Researcher: The target is a DUF3139 domain-containing protein from Fusobacterium. Its site spans several strands and the neighbouring loops, and the binder is a 74-residue minibinder.

Target sequence: MDKFKNYLKSFFLFWIIVTLSIGSYHYWKVNGRYHKPEWYRNYEILELNGRKYAIINYDKKSDKFLIVEAIIQDNELILDMKKRVFSDLINVPICHKKFKAVKAIK

Starting binder: SKVAEFAGMPNREQIMLIMYDVDEALASGGKDPLARLSAQELDDYEEILRTIRASGYPDDDIDDLLVKIERLRQ

Modelled complex:
Amino acid sequence: MDKFKNYLKSFFLFWIIVTLSIGSYHYWKVNGRYHKPEWYRNYEILELNGRKYAIINYDKKSDKFLIVEAIIQDNELILDMKKRVFSDLINVPICHKKFKAVKAIK
Amino acid sequence: SKVAEFAGMPNREQIMLIMYDVDEALASGGKDPLARLSAQELDDYEEILRTIRASGYPDDDIDDLLVKIERLRQ
């Protein structure tokens, strides 16, 4: 009887851990996207009017992207945080890139 | 000041810029100097949010951001 109760406890603990892990992933995916730490190196890059931008956020209420003017040199990304704009990005080609280093200027 | 920098922007865009900066500062926990917000910046953001709310603009994110700003001051 006691060995059976221990197996049941382990089984339920395993499923609780699995359920919490799946739930945490889904919660993060819905609520945490575009919330990137400084060392994050994957960005969507686009060009408008001869200037390069990186997507840093998306606003669901207005359906607009927050983009920031970007300089790309030797696989390094420099973001000018004083030059942030919102855009709907209609018919704008977007390229996903991973960078060697990312810096932000305020 | 941030009040002057954001002047002329639509209300929703101001809220979203504040949200980005506040959320980055909270996520860094004070460890990233580039994400850190000064006391003046927090005061400016609070003033902007309160002005938008006082104008009657209906946005659920304003009150959440005011709470987050107070958390950053601690």

Modeller: The structures and the changes in binding all come from computation, not measurement. The binder's second helix lies across the target's Ile56, Leu66 and Phe86, with the target's charged Asp59, Lys61 and Arg84 nearby.

Researcher: The first trial changes binder methionine 9 to glutamine and glutamate 24 to methionine. Met9, in a loop, has no stable target contact, while Glu24, in helix 2, grazes target Lys36.

Modeller: The pair is expected to enhance affinity and becomes the running best. The binder shifts: Met24 rests against target Glu38 and Trp39, Glu13 gains a salt bridge to target Lys64, and Asp32 hydrogen-bonds to target Trp39. Methionine may suit that aromatic surface, though neither substitution is tested alone.

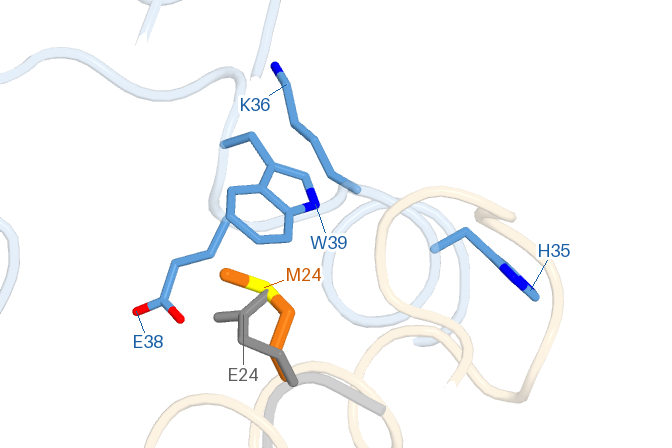
Glutamate 24 to methionine, with the old side chain gray, the new one orange, and target His35, Lys36, Glu38 and Trp39 blue. These views use one predicted model apiece and draw its polar contacts as dashes; only those that persist from model to model count as bonds in the text.

Researcher: What about glutamate 13 to arginine, leucine 17 to serine and aspartate 21 to valine? Along helix 2, Glu13 pairs with target Lys64, Leu17 covers target Leu66, Arg84 and Phe86, and Asp21 pairs with that arginine.

Modeller: The predicted effect is strongly negative, and no reliable pose emerges. Giving up two salt bridges and a hydrophobic contact is a plausible cause.

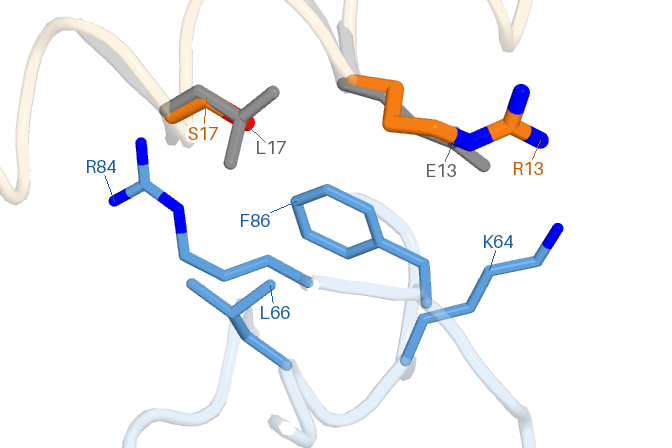
Glutamate 13 to arginine and leucine 17 to serine, overlaid on the earlier pose beside target Lys64, Leu66, Arg84 and Phe86.

Researcher: And arginine 12 to lysine with glutamate 13 to isoleucine? Arg12 forms a salt bridge with target Asp59 and leans on target Lys61; Glu13 meets target Lys64 and Phe86.

Modeller: This is far inferior by the score. The pose moves, Lys12 finds no lasting partner, and Ile13 retains only target Phe86. Lysine keeps the charge but may miss arginine's reach, and isoleucine cannot form a salt bridge.

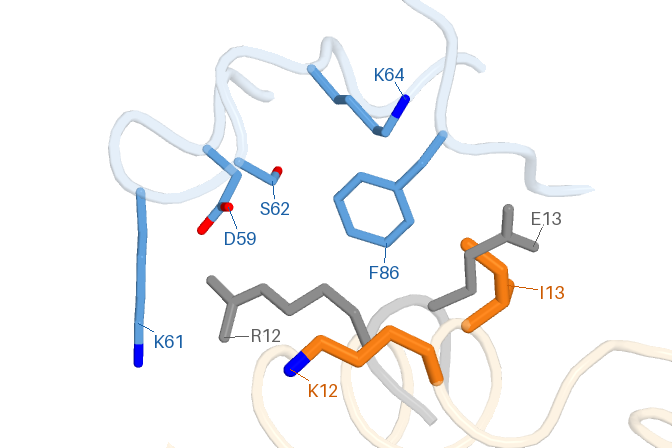
Arginine 12 to lysine and glutamate 13 to isoleucine, near target Asp59, Lys61, Lys64 and Phe86.

Researcher: Next come leucine 17 to glutamine and serine 28 to methionine. Leu17 sits on target Leu66, Arg84 and Phe86, while Ser28 has no regular partner.

Modeller: They are predicted to diminish binding greatly. Gln17 loses target Leu66, and although Met28 reaches target Pro37, Met24 and Asp32 leave target Trp39. A polar amide probably suits the hydrophobic patch poorly.

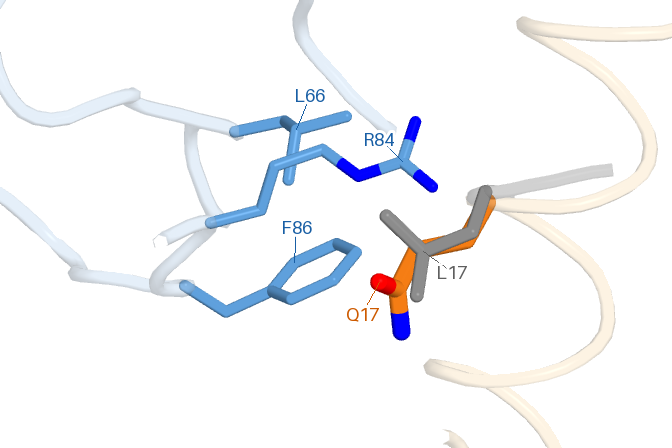
Leucine 17 to glutamine, with target Leu66, Arg84 and Phe86.

Researcher: What of arginine 12 to serine with aspartate 61 to tyrosine? Arg12 pairs with target Asp59, and binder Asp61, in helix 4, with target Lys61.

Modeller: Expect them to reduce affinity sharply. Ser12 only brushes target Asp59 and Ser62, and Tyr61 holds no contact, so the two missing salt bridges are the likely cost.

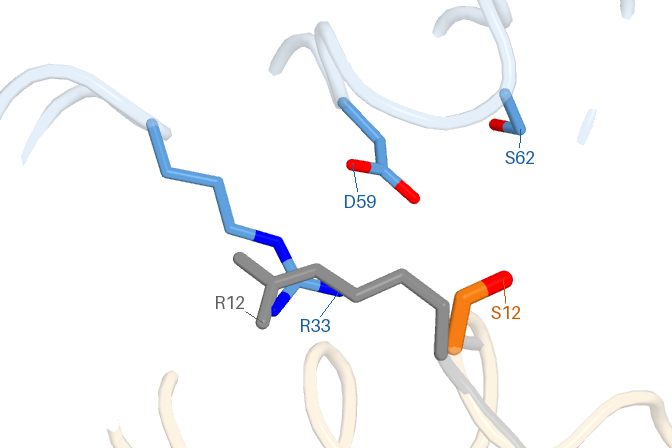
Arginine 12 to serine, with the old binder overlaid on the new pose near target Arg33, Asp59 and Ser62.

Researcher: Take phenylalanine 6 to lysine, leucine 34 to phenylalanine and aspartate 59 to asparagine. Phe6 grazes target Arg84. In the binder's loops, Leu34 touches target Trp39 and makes a backbone hydrogen bond to target Lys106, and Asp59 pairs with target Lys61.

Modeller: By the score this is much inferior, with no dependable pose. Lysine near an arginine, extra loop bulk and a lost charge pair could each contribute.

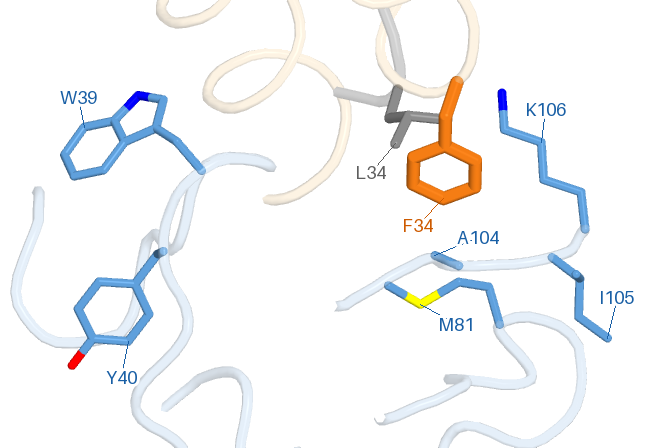
Leucine 34 to phenylalanine, among target Trp39, Tyr40, Ala104 and Lys106.

Researcher: How about arginine 12 to tryptophan, glutamate 13 to tryptophan and alanine 27 to tyrosine? The first two pair with target Asp59 and Lys64; Ala27 has no steady partner.

Modeller: A large negative effect is predicted, and the binder's placement is uncertain. Adjacent tryptophans may crowd the interface while removing both salt bridges.

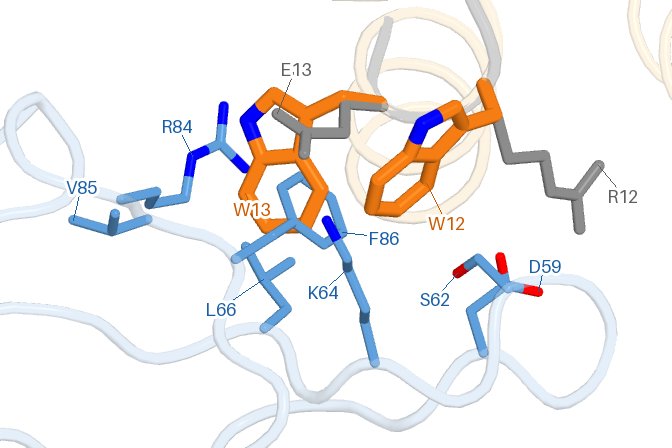
Arginine 12 and glutamate 13 to tryptophan, overlaid on the earlier pose near target Asp59, Lys64 and Phe86.

Researcher: Then leucine 34 to serine and aspartate 59 to lysine? Leu34 contacts target Trp39 and Lys106, and binder Asp59 pairs with target Lys61.

Modeller: These are expected to reduce affinity. Ser34 keeps the backbone bond and touches target Ala104, but Lys59 has no partner, and Met24 and Asp32 lose target Trp39. The charge reversal and smaller loop side chain may both matter.

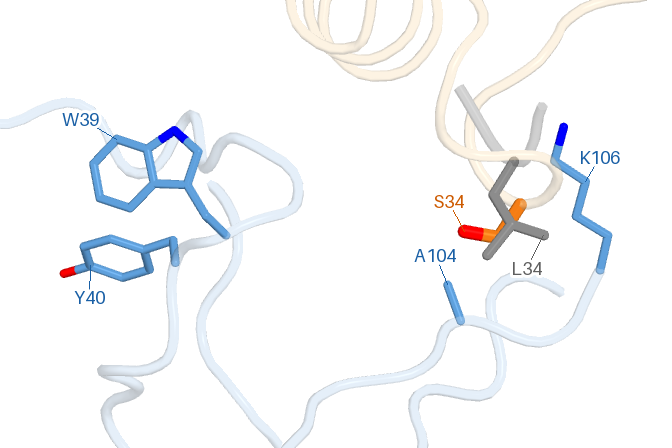
Leucine 34 to serine, beside target Trp39, Tyr40, Ala104 and Lys106.

Researcher: What follows from leucine 17 to methionine and alanine 35 to isoleucine? Leu17 lies on target Leu66, Arg84 and Phe86; Ala35 skims target Trp39 and Lys106.

Modeller: The variant is far inferior by the score. Met17 keeps the same neighbours and Ile35 grazes target Lys106, but the binder shifts, parting Glu13 from target Lys64 and Met24 from target Glu38 and Trp39. Shape seems to matter as well as hydrophobicity.

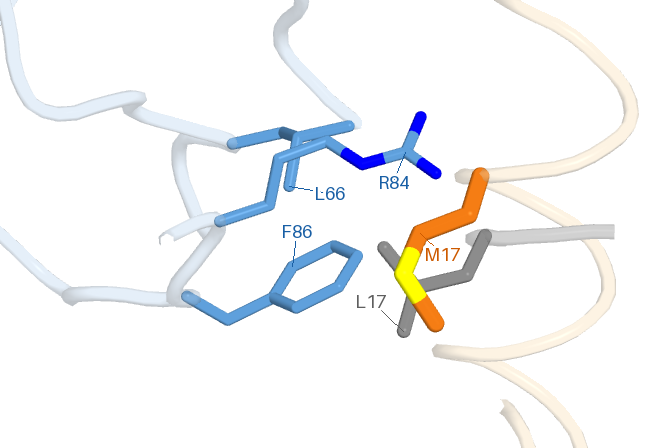
Leucine 17 to methionine, against target Leu66, Arg84 and Phe86.

Researcher: Consider glutamate 13 to tyrosine with leucine 17 to glutamate. Both old residues touch target Phe86, with Glu13 also on target Lys64 and Leu17 on target Leu66 and Arg84.

Modeller: The predicted effect is negative. In a shifted pose, Tyr13 lies against target Lys64 and Phe86, while Glu17 forms a salt bridge with target Arg84 but leaves target Leu66. The new charge pair may not repay the lost packing.

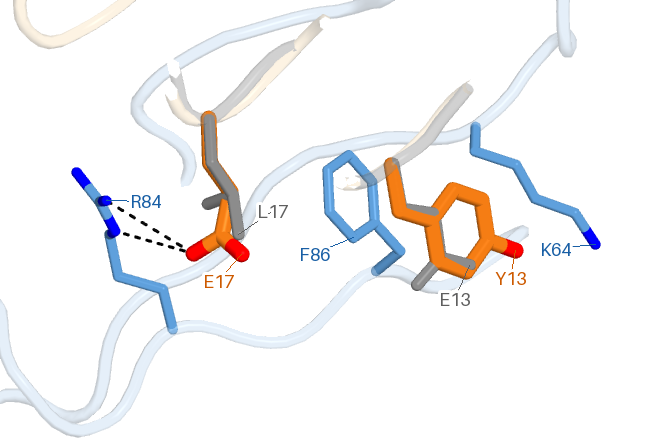
Leucine 17 to glutamate and glutamate 13 to tyrosine, with the old binder overlaid on the new pose near target Lys64, Arg84 and Phe86.

Researcher: And aspartate 21 to serine, leucine 34 to lysine and aspartate 61 to tyrosine? The aspartates pair with target Arg84 and Lys61, and Leu34 meets target Trp39 and Lys106.

Modeller: Together they are predicted to diminish binding severely, leaving no trustworthy pose. Removing acids and adding a lysine probably works against this positively charged site.

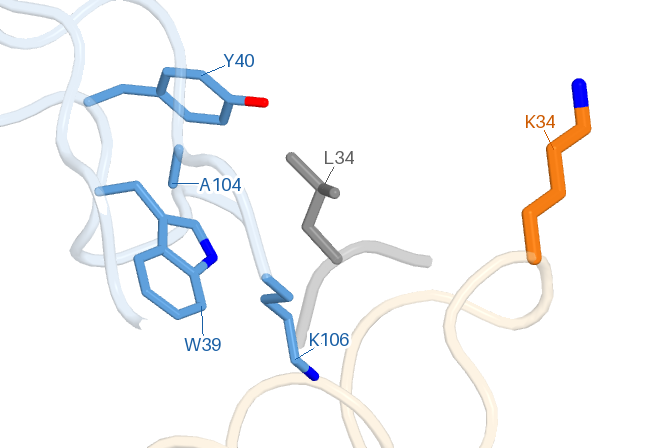
Leucine 34 to lysine, overlaid on the earlier pose by target Trp39, Tyr40, Ala104 and Lys106.

Researcher: Another trial has glutamate 13 to leucine and serine 28 to valine. Glu13 contacts target Lys64 and Phe86; Ser28 makes no lasting contact.

Modeller: It is expected to reduce affinity greatly, and the pose is unresolved. Leucine gives up the salt bridge, perhaps without compensating packing, and valine may weaken the helix.

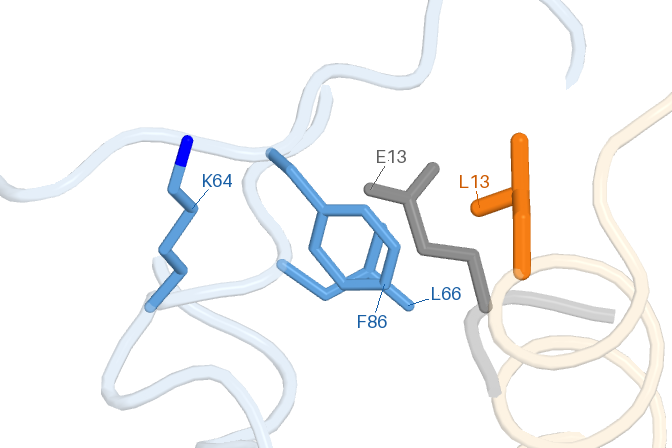
Glutamate 13 to leucine, near target Lys64, Leu66 and Phe86.

Researcher: What about methionine 16 to valine and isoleucine 18 to valine? In helix 2, Met16 rests on target Asp59 and Phe86, while Ile18 has no stable target contact.

Modeller: This pair is superior by the score and joins the running best. Val16 keeps both neighbours, Val18 stays out of contact, and Asp32 loses its hydrogen bond to target Trp39. The contacts do not explain the gain.

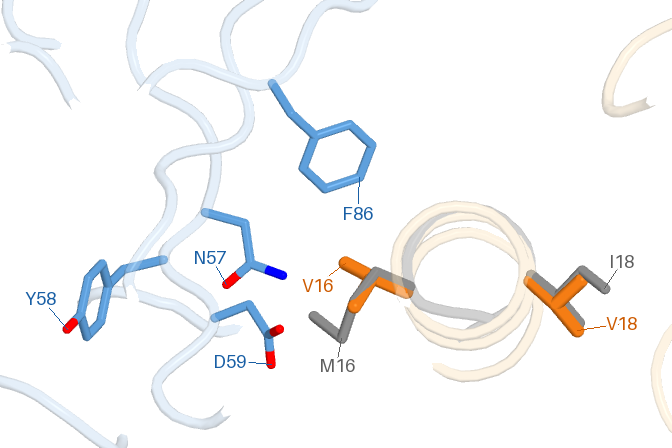
Methionine 16 and isoleucine 18 to valine, with target Asn57, Tyr58, Asp59 and Phe86.

Researcher: Now glutamine 9 to valine, valine 16 to glutamate and alanine 35 to tyrosine. Gln9 brushes target Phe86, Val16 sits on target Asp59 and Phe86, and Ala35 skims target Trp39 and Lys106.

Modeller: The predicted effect is heavily negative, without a reliable pose. Target Asp59 may repel Glu16, and Tyr35 may crowd the loop.

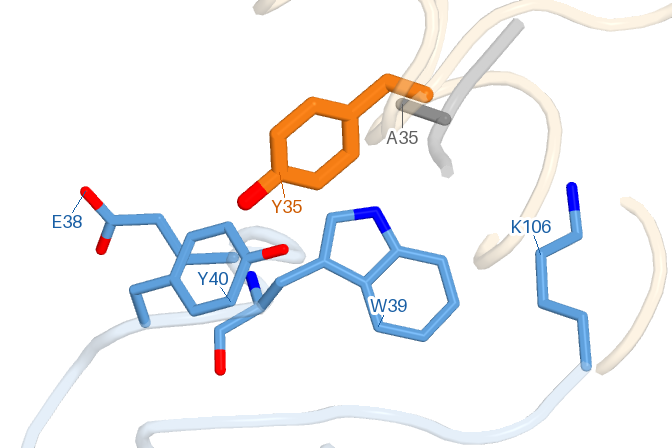
Alanine 35 to tyrosine, overlaid on the earlier pose near target Glu38, Trp39, Tyr40 and Lys106.

Researcher: How do phenylalanine 6 to leucine, glutamate 13 to methionine and methionine 24 to arginine fare? Phe6 grazes target Arg84, Glu13 meets target Lys64 and Phe86, and Met24 lies along target Pro37, Glu38 and Trp39.

Modeller: They are predicted to diminish binding steeply, and the binder cannot be placed with confidence. A lost salt bridge and a charge replacing Met24's nonpolar surface are possible reasons.

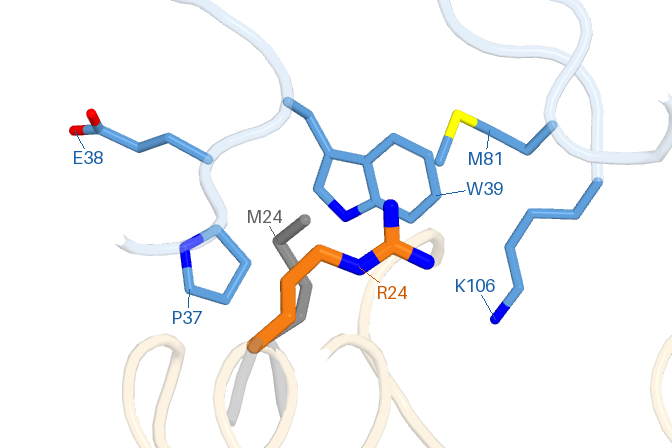
Methionine 24 to arginine, overlaid on the earlier pose beside target Pro37, Glu38 and Trp39.

Researcher: And arginine 12 to glutamate with leucine 17 to lysine? Arg12 pairs with target Asp59; Leu17 covers target Leu66, Arg84 and Phe86.

Modeller: That is much inferior by the score, with no settled pose. Repulsion is likely, since Glu12 would face target Asp59 and Lys17 would face target Arg84.

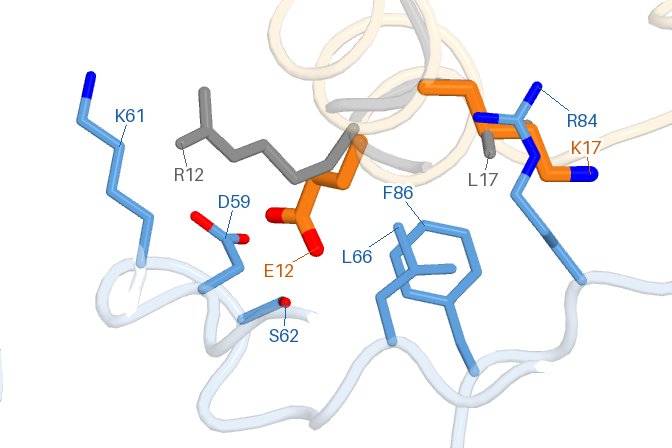
Leucine 17 to lysine and arginine 12 to glutamate, overlaid on the earlier pose near target Asp59, Leu66, Arg84 and Phe86.

Researcher: Take glutamate 13 to tyrosine, tyrosine 20 to threonine and aspartate 32 to asparagine. Glu13 contacts target Lys64 and Phe86, Tyr20 spans target Pro37, Ile56, Asn57, Leu66 and Met81, and Asp32 grazes target Trp39 and Tyr40.

Modeller: These are predicted to boost binding, and all three enter the running best. Tyr13 lies on target Lys64 and Phe86. Thr20 keeps target Ile56 and Leu66 and hydrogen-bonds to target Asn57. Asn32 and Ser28 settle against target Trp39, while Glu5 and Phe6 engage target Arg84. The smaller threonine may allow a closer fit, but the credit cannot be divided.

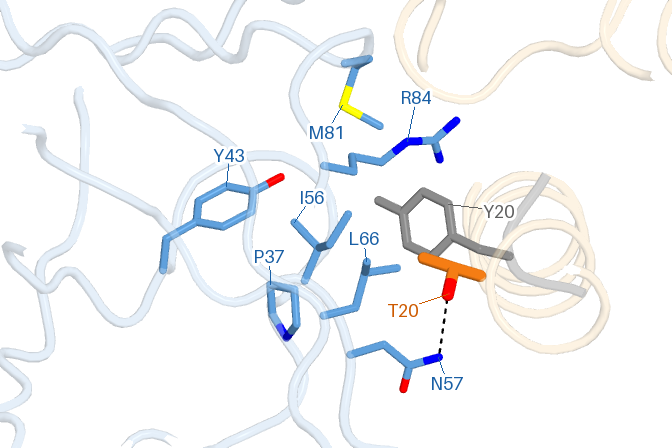
Tyrosine 20 to threonine, among target Pro37, Ile56, Asn57, Leu66 and Met81.

Researcher: What of aspartate 21 to isoleucine and leucine 34 to valine? Asp21 pairs with target Arg84, and Leu34 now lies across target Val102, Lys103 and Ala104.

Modeller: They are expected to reduce affinity substantially. Ile21 has no steady contact, and Val34 retains only target Ala104 and the backbone bond to target Lys106. The lost salt bridge and shorter reach probably both count.

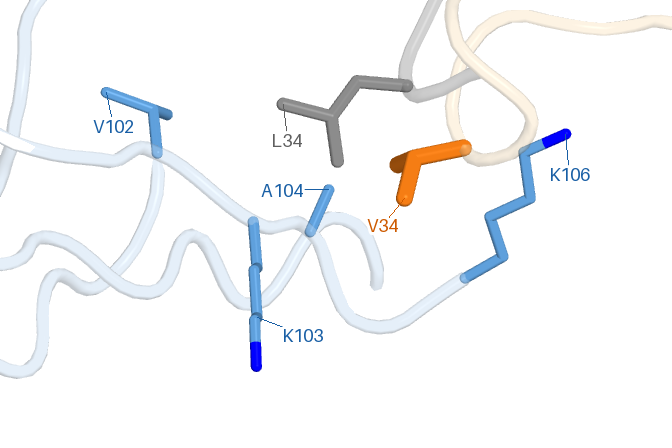
Leucine 34 to valine, beside target Val102, Lys103, Ala104 and Lys106.

Researcher: And arginine 12 to glutamate with lysine 31 to arginine? Arg12 contacts target Asp59 and Lys61; Lys31, in a loop, has no lasting partner.

Modeller: The predicted effect is strongly negative. Arg31 also stays free, while Glu12 sits against the like charge of target Asp59, and Glu5 and Phe6 leave target Arg84. The charge reversal is the likelier cause.

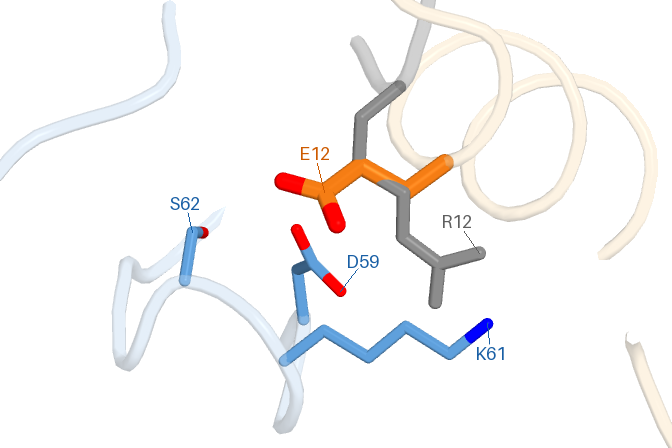
Arginine 12 to glutamate, near target Asp59, Lys61 and Ser62.

Researcher: Which design is best overall?

Modeller: The one carrying Gln9, Tyr13, Val16, Val18, Thr20, Met24 and Asn32. It is far superior to the start by the score, and its interface is predicted with confidence.

Final binder: SKVAEFAGQPNRYQIVLVMTDVDMALASGGKNPLARLSAQELDDYEEILRTIRASGYPDDDIDDLLVKIERLRQ

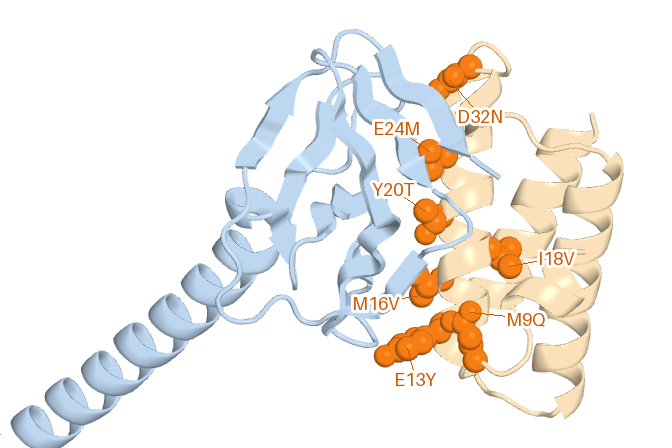
The final complex, with the target pale blue, the binder pale orange, and side chains that differ from the start as orange spheres.

Researcher: So what does this target want from a binder?

Modeller: The substitutions come in groups, so preferences at single positions are inferences. The predictions favor a helix covering target Ile56, Leu66 and Phe86, with leucine at binder position 17; every variant replacing it fares worse. Compact Val16 and aromatic Tyr13 fit alongside, as does Thr20 with its hydrogen bond, although Tyr13 also appears in an inferior variant.

Around that patch, they favor complementary charges: binder Arg12 for target Asp59, binder Glu5 and Asp21 for target Arg84, and binder Asp59 and Asp61 for target Lys61. At the edge, they favor Leu34 against target Val102 to Ala104, with its backbone bonded to target Lys106, and small polar Ser28 and Asn32 against target Trp39.

They disfavor polar or charged residues at binder position 17, acids facing target Asp59, removing the binder's paired aspartates, and replacing Arg12 or Leu34, even with similar side chains.